The target was coenzyme PQQ synthesis protein D (PqqD) from Sanguibacter keddieii.

Target sequence: MKYILSDSVAMTRTDYGYVILDTRKSKYFQVNAVAGEMLKLLASGRCVSDVAQSVADTYDIPGTRVLRDLEALISEALGACIIEQVSE

Starting nanobody, numbered sequentially along the chain: QVQLVETGGGLVQAGGSLRLSCAASGRPISEYATAWFRQAPGTEREFVALIVNEELIYYADSVKGRFVISRDNDKNMAYLQMNSLKSEDTAIYYCGATANGGFQQLQNPKDYDYWGQGTQVTVSS

Computed backbone of the complex, before any changes:
């Protein structure tokens, strides 16, 4: 499964994470640094398993915990229309 | 854990101005997204303005061009300058702060963890 950022969405790094702006809907979201990196890696076209492995390695977090958090993040981001699923 | 106290509310005539203050203690206010919400009787808290940092400031459509949110990190304060006040602006104004955790919608009062007690703003015609 692959995902892309919605074309109206911008992400901006902050000191403690990321702010996500949906310019079309004028909605503003905040995520922590790990969640923001996961979204950026998903948006670069990497599959879920590669994103989970990369985050687990970078942050020294157990891969099973990262995968659960990533799946929850995907569900939340889809619901908020921040990301879209694409067939590949 | 941050504590928040709002001041500066009061009675003002339509067209007038007020400046609300939100004093933070316990933690630096710069560690939080900070927002003002307001609540009129019989309604839910509604989003007014949000500051994450000096480059990330957002307003509700109803207050754009009239209200200015700001933050002074050295004094651990947030402010809401309210100009050209209307009777529709009458409400209790709340300062809210949220620590960076999980996935948060910054206009949703349910995603804010810390609140002040509120300060009443009454705009007379």
């Amino acid at each position: 499964m692959k995902y892309i950022l919605s074309d109206s969405v911008a992400m901006t790094r902050t000191d403690y994470g990321y702010v996500i702006l949906d310019t079309r809907k004028s909605k503003y979201f905040q995520v922590n640094a790990v969640a923001g990196e996961m979204l950026k890696l998903l948006a670069s076209g990497r599959c879920v398993s590669d994103v989970a492995q990369s985050v687990a390695d970078t942050y020294d977090i157990p891969g099973t915990r990262v995968l659960r958090d990533l799946e929850a993040l995907i569900s939340e981001a889809l619901g908020a229309c921040i990301i879209e699923q694409v067939s590949e | 854990q941050v504590q928040l106290v709002e001041t500066g509310g009061g009675l003002v005539q339509a067209g007038g101005s007020l400046r609300l203050s939100c004093a933070a203690s316990g933690r630096p206010i710069s560690e939080y997204a900070t927002a003002w919400f307001r609540q009129a009787p019989g309604t839910e808290r509604e989003f007014v303005a949000l500051i994450v940092n000096e480059e990330l400031i957002y307003y509700a459509d109803s207050v754009k061009g009239r209200f200015v949110i700001s933050r002074d990190n050295d004094k651990n304060m947030a402010y809401l300058q309210m100009n050209s006040l209307k009777s529709e602006d009458t409400a209790i104004y709340y300062c809210g702060a949220t620590a960076n955790g999980g996935f948060q919608q910054l206009q949703n009062p349910k995603d804010y963890d810390y609140w002040g007690q509120g300060t009443q703003v009454t705009v007379s015609s």

All structures and binding changes here came from computational prediction, and none was measured.

## Step 1: L56S, Y58E and Q107A

With L56S, Y58E and Q107A together, predicted binding deteriorated sharply versus the baseline, which was the starting nanobody. In CDR2, L56 had rested on target T12 and V19, and Y58 on target Y28. In CDR3, Q107 had hydrogen-bonded to the target backbone at S26 and Y28. The variant could not be placed reliably. Lost packing and hydrogen bonding were plausible causes, but no single replacement could be blamed.

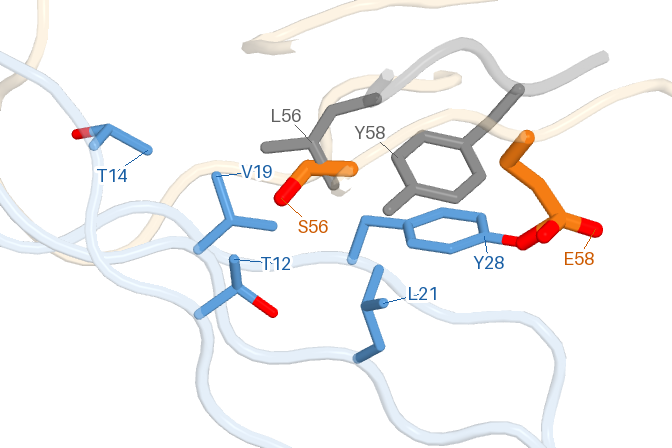
L56S and Y58E near target T12, V19 and Y28, with old side chains in gray, new ones in orange and target residues in blue. Here and below, any dashes link polar atoms that lie close in one sampled model; only those that persist from model to model count as bonds in the text.

## Step 2: Q105H

The Q105H variant's predicted affinity seemed about the same as the baseline's. In CDR3, Q105 lay against target F29, and histidine did likewise. Glutamine made no hydrogen bond to the target here, so another polar side chain of similar reach could apparently do its job. The baseline kept Q105.

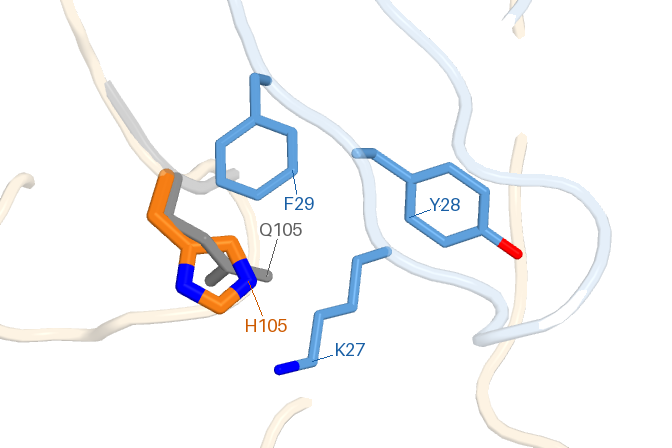
Q105H beside target K27, Y28 and F29.

## Step 3: L106N

When L106N was introduced, modelled binding declined steeply. This CDR3 leucine had shared a backbone hydrogen bond with target Y28 while its side chain nestled against Y28, F29 and Q30. With asparagine, no dependable complex emerged. The two residues are similar in size, which suggested that a polar amide was a poor substitute for leucine's nonpolar surface.

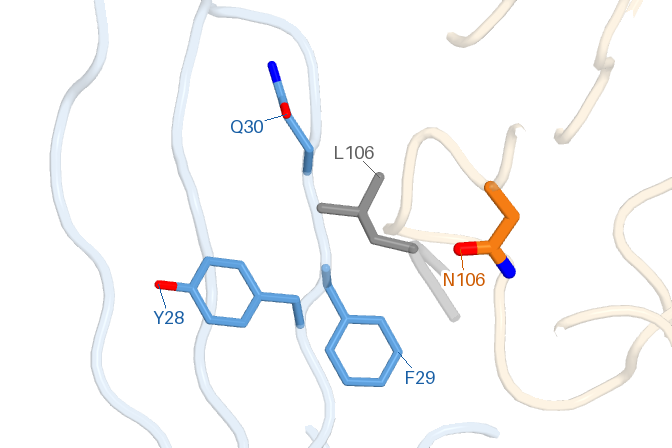
L106N next to target Y28, F29 and Q30.

## Step 4: Q107I

As for Q107I, predicted binding got much worse. The glutamine had hydrogen-bonded to the backbone of target S26 and Y28 and lain along K27 and Y28. Isoleucine's side chain cannot form hydrogen bonds, and the variant's position on the target became uncertain. This spot seemed to need a polar group able to reach the target's main chain.

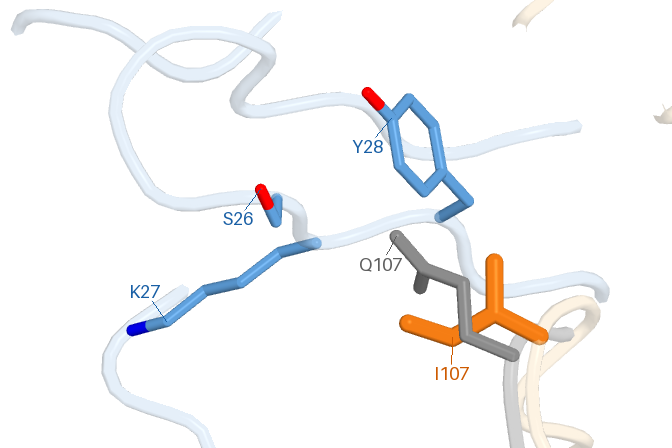
Q107I alongside target S26, K27 and Y28.

## Step 5: L106V

The L106V variant was predicted to perform far worse than the baseline, and no trustworthy binding arrangement was found. Valine is nonpolar, but it is shorter than leucine and branches closer to the backbone, so it probably could not fill the space against target Y28, F29 and Q30. Together with L106N, this implied that both shape and hydrophobicity mattered.

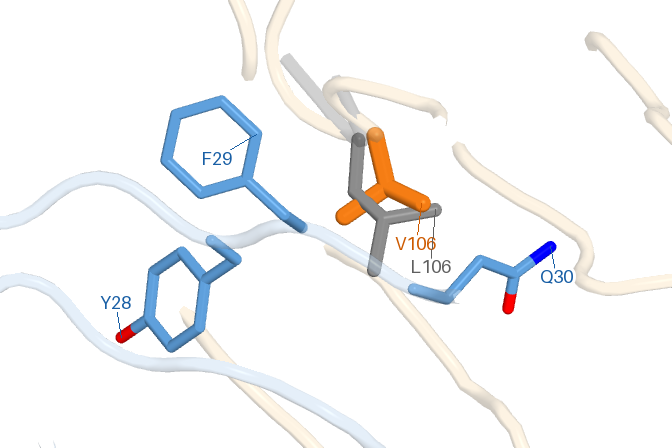
L106V with target Y28, F29 and Q30.

## Step 6: F103Y

With F103Y, computed binding fell far below the baseline. In CDR3, F103 had occupied a mostly nonpolar patch formed by target F29, V31, E76, A77, A80 and I82. Tyrosine still met F29, V31 and E76 but lost A77, A80 and I82. Burying a hydroxyl without a partner is costly, and that may have kept the ring from settling in.

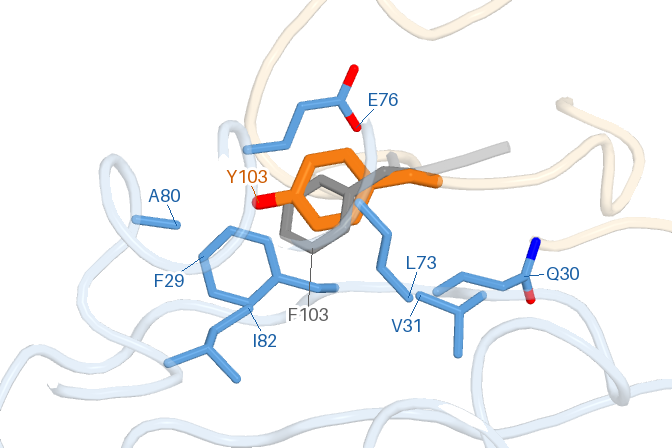
F103Y among target F29, V31, E76, A80 and I82.

## Step 7: N100E

The N100E variant's predicted affinity appeared lower than the baseline's. In CDR3, N100 had hydrogen-bonded to the backbone of target Y16, V31 and N32 and fitted against Y16, Q30 and N32. Glutamate only grazed Y16 and Q30. Its longer, charged side chain probably suited this close approach to the target backbone poorly, giving up the old contacts with nothing in return.

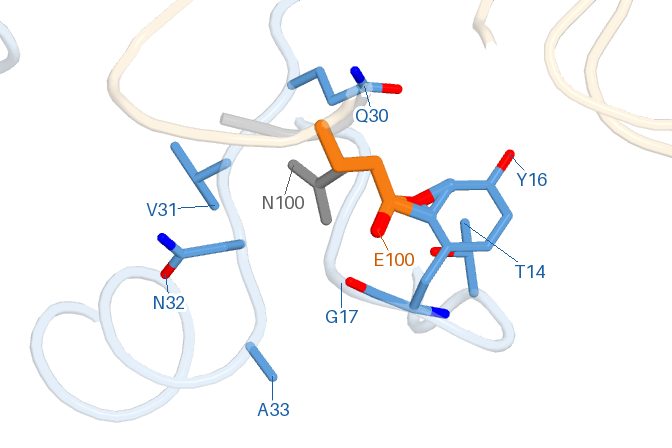
N100E near target Y16, Q30, V31 and N32.

## Step 8: S30H

When S30H went into CDR1, predicted binding held steady. The nanobody's S30 only brushed target Y16, and the larger histidine did no more. The position seemed too peripheral for the added ring to find a partner, and the baseline kept serine.

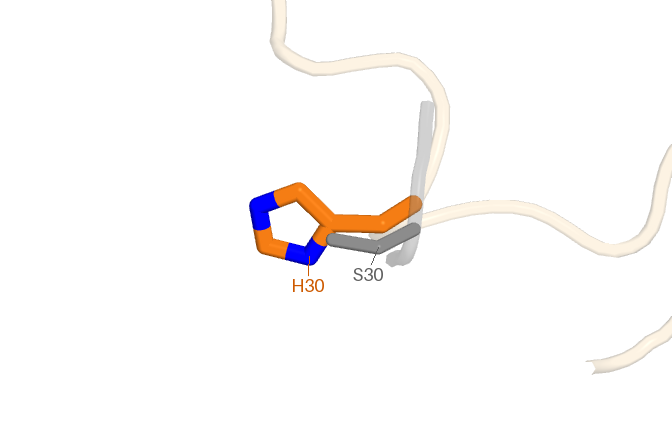
S30H on the nanobody, with no target residue close enough to be drawn.

## Step 9: S30N

In the case of S30N, modelled binding stayed about where it was. Like serine, asparagine made only glancing contact with target Y16, and its amide found no hydrogen bond across the interface. This again pointed to a tolerant edge position, and the baseline was unchanged.

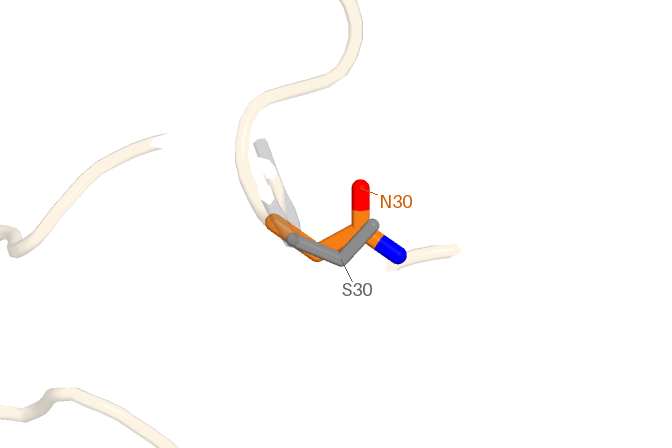
S30N in CDR1, too far from the target for any of its residues to be shown.

## Step 10: N100P

The N100P variant was predicted to perform better than the baseline. Proline gave up asparagine's hydrogen bonds but kept the packing against target Y16, Q30 and N32. Meanwhile, the neighbouring nanobody residue G101 gained hydrogen bonds from its backbone to target N32, including one to N32's own backbone.

Proline restricts the main chain, so it may have held CDR3 in a shape that presented G101 well. Unlike glutamate, it offered a snug fit and new bonds next door to offset those lost. This variant became the baseline.

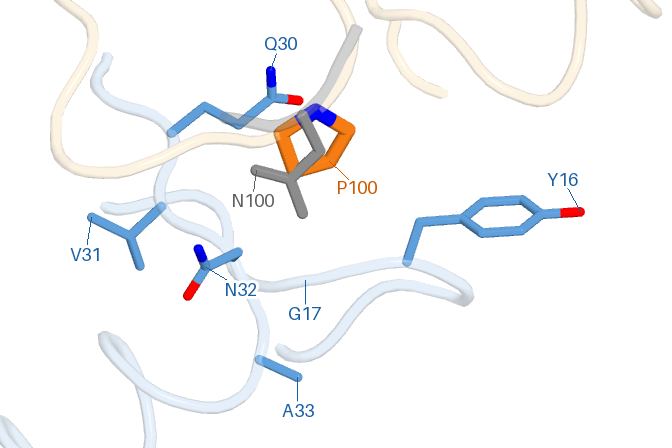
N100P against target Y16, G17, Q30 and N32.

## Step 11: N53T, Y58H and T98V

With N53T, Y58H and T98V together, predicted binding improved over the baseline. In CDR2, T53 skimmed target T14 as asparagine had, and H58 kept a ring against target Y28. In CDR3, T98 had hardly reached target Q30, whereas V98 hydrogen-bonded to it through its backbone. Nanobody P100 also picked up target G17, while L56 lost target T12.

Valine's side chain cannot hydrogen-bond, so the new bond probably reflected a small shift in the loop. The gain could not be assigned to any one replacement, and all three joined N100P in the baseline.

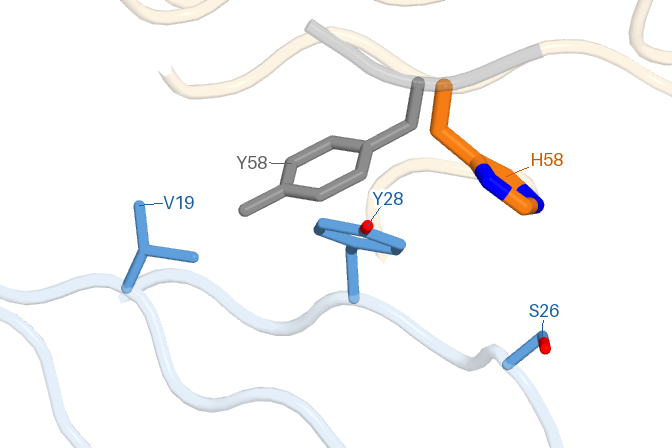
Y58H near target V19, S26 and Y28.

## Step 12: P100V, Q104H and L106I

The variant carrying P100V, Q104H and L106I had a far lower predicted affinity than the baseline, and its placement was unreliable. P100 had sat against target Y16, G17, Q30 and N32. Q104 had hydrogen-bonded to target Q30 through both backbone and side chain, and L106 had covered target Y28 to Q30. Isoleucine branches early, like the valine tried at 106, but losing proline's rigidity or glutamine's amide could have mattered as much.

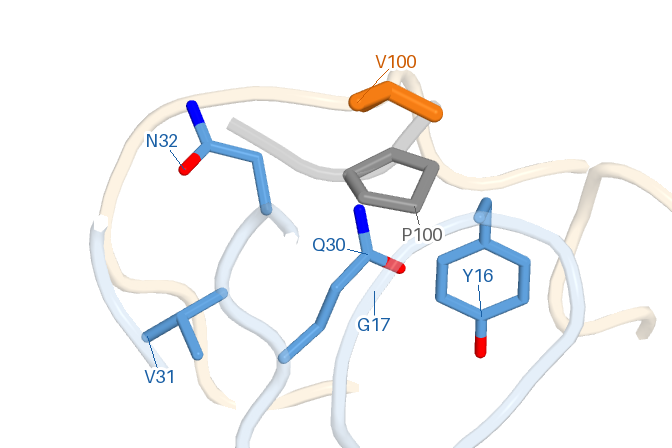
P100V beside target Y16, G17, Q30 and N32.

## Step 13: G101I

When G101I was introduced, computed binding dropped heavily. Glycine's backbone hydrogen bonds to target N32 disappeared, and isoleucine made no lasting contact with the target. Nanobody P100 also lost target G17 and N32, which new packing between Q104 and target Q30 did not make up for. Glycine allows tight approaches and unusual backbone angles, so a side chain here probably distorted the loop.

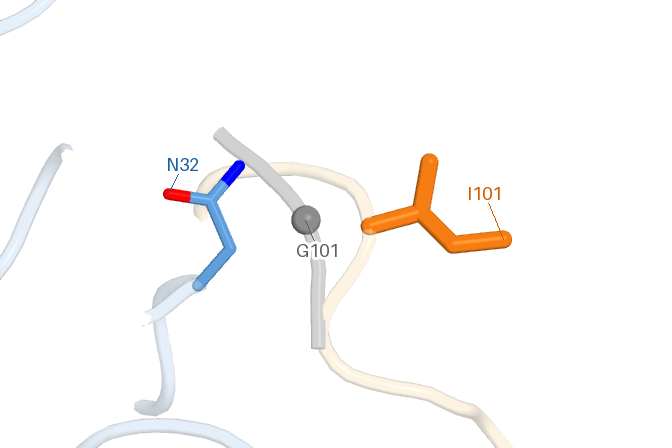
G101I near target N32.

## Step 14: L50Y, P100F and L106D

For L50Y, P100F and L106D, predicted binding got much worse, and no credible complex was obtained. L50 in CDR2 had leaned on target Y28, and P100 had fitted closely by target Y16 and N32, so large rings might have crowded either site. Aspartate also put a charge where L106 had met target Y28 and F29. Their separate effects could not be untangled.

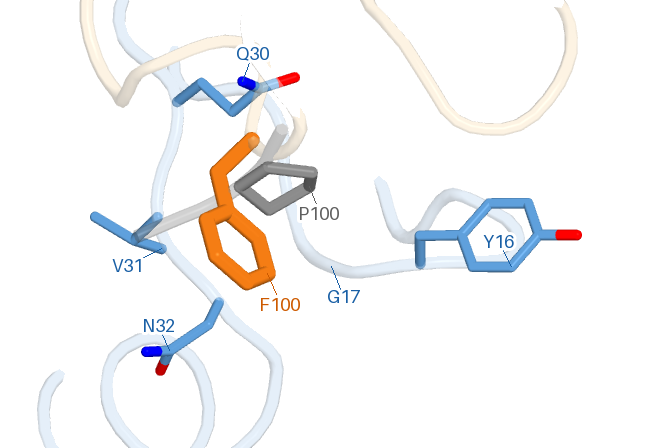
P100F, laid onto the earlier design's pose, with target Y16, G17, Q30 and N32.

## Step 15: S30D, F103W and Q107N

The S30D, F103W and Q107N variant was predicted to perform worse than the baseline. Nanobody D30 remained at the fringe of target Y16. W103 kept most of phenylalanine's contacts, which by now included target L73, and reached I20 but lost A80. The shorter N107 retained the hydrogen bond to target Y28's backbone, but lost the one to S26 and the packing on K27 and Y28. That shorter reach was a plausible cause, though the other replacements may have contributed.

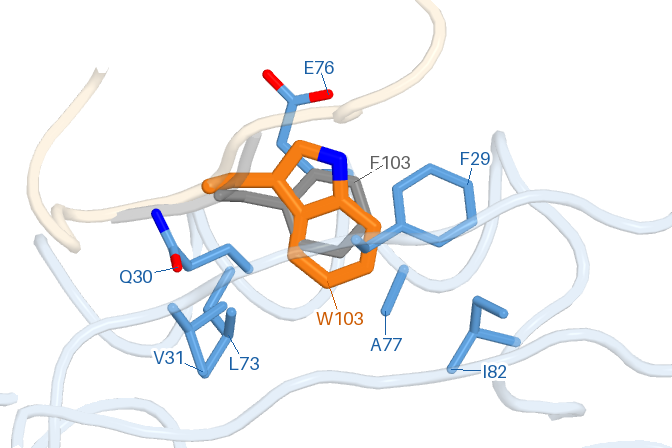
F103W among target F29, V31, L73, E76, A77 and I82.

## Step 16: G102D

With G102D, modelled binding held level with the baseline. This CDR3 glycine made only light contact with target V31, N32, A35 and L73, as did aspartate. Unlike position 101, position 102 apparently had room for a side chain, although the charge found no partner. The baseline kept G102.

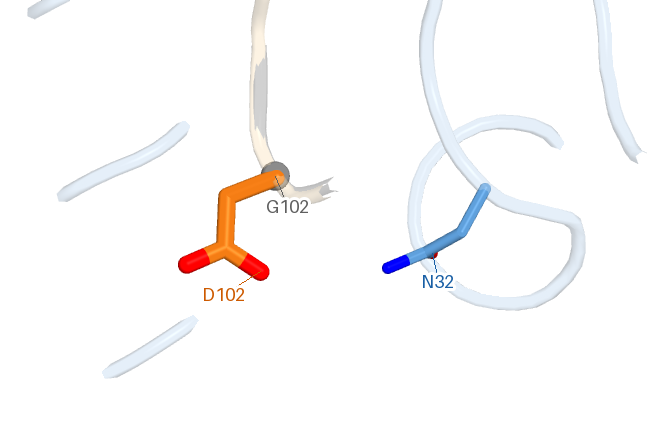
G102D near target N32.

## Step 17: H58L, G101N and Q105V

With H58L, G101N and Q105V, predicted affinity came out far below the baseline's. L58 and V105 preserved the packing on target Y28 and F29, respectively, but N101 lost glycine's hydrogen bonds to target N32 and made no stable contact. Nanobody I57 gained a backbone hydrogen bond to target Y28, while P100, F103 and Q107 lost packing on target G17, A77 and Y28, respectively. The resemblance to G101I made G101N a likely contributor, although it was not tested alone.

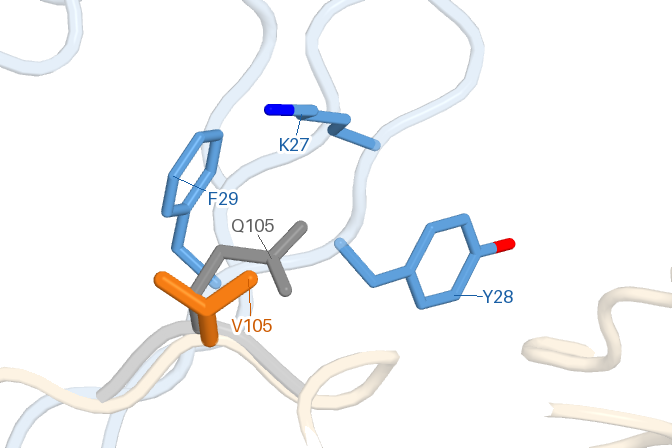
Q105V beside target K27, Y28 and F29.

## Step 18: G101L, F103E and L106D

When G101L, F103E and L106D were introduced, predicted binding declined drastically, leaving no well-defined complex. Leucine added bulk where G101 had bonded to target N32, and negative charges replaced the nonpolar side chains that had flanked target F29. Glutamate at 103 might also have been repelled by target E76. Any of these could have accounted for the loss.

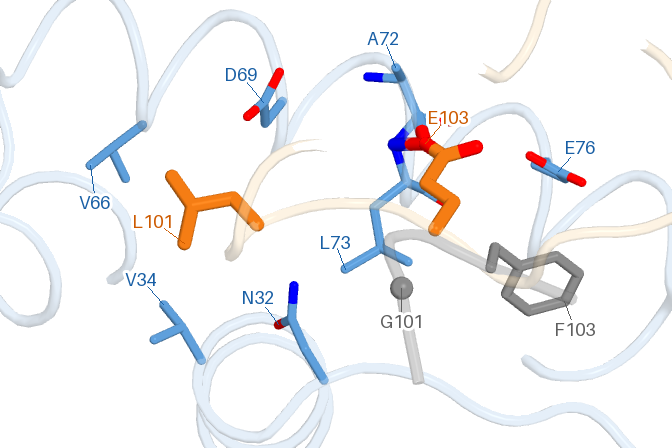
F103E and G101L near target N32, L73 and E76.

## What this target wants from a binder

The best design was the baseline from step 11, carrying N53T, Y58H, T98V and N100P. It was predicted to bind far better than the starting nanobody, with a confidently modelled interface.

Final sequence: QVQLVETGGGLVQAGGSLRLSCAASGRPISEYATAWFRQAPGTEREFVALIVTEELIHYADSVKGRFVISRDNDKNMAYLQMNSLKSEDTAIYYCGAVAPGGFQQLQNPKDYDYWGQGTQVTVSS

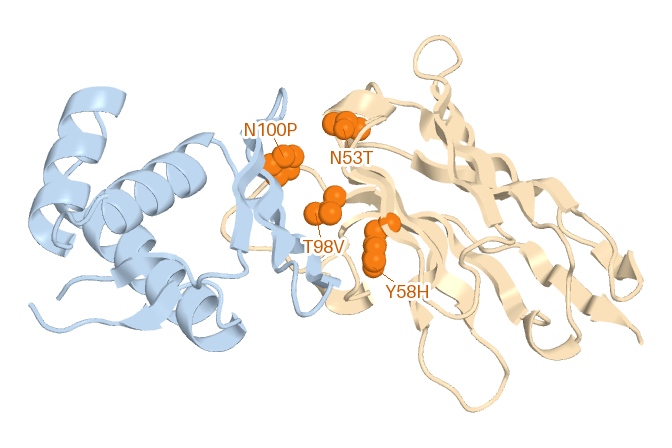
The final complex, with the target in pale blue, the nanobody in pale orange and the side chains that differ from the start as orange spheres.

The predictions favored a CDR3 running along the target from S26 to N32, with backbone hydrogen bonds from V98 and Q104 to target Q30, G101 to target N32, and L106 to target Y28. They preferred a compact, rigid proline at 100 followed by glycine at 101. They also favored phenylalanine at 103 for the nonpolar patch between target F29, V31 and the helix bearing L73 to A80, leucine at 106, and glutamine at 107 to reach the target backbone.

In CDR2, L50 and H58 met target Y28, and V52 and L56 covered target V19, while CDR1's E31 rested on target Y16. None of these was varied alone. Nanobody positions 30, 102 and 105 accepted the polar replacements tried singly, with no predicted gain.

The predictions argued against glutamate at 100, bulk at 101, a hydroxyl on the ring at 103, a polar or shorter side chain at 106, and a nonpolar one at 107.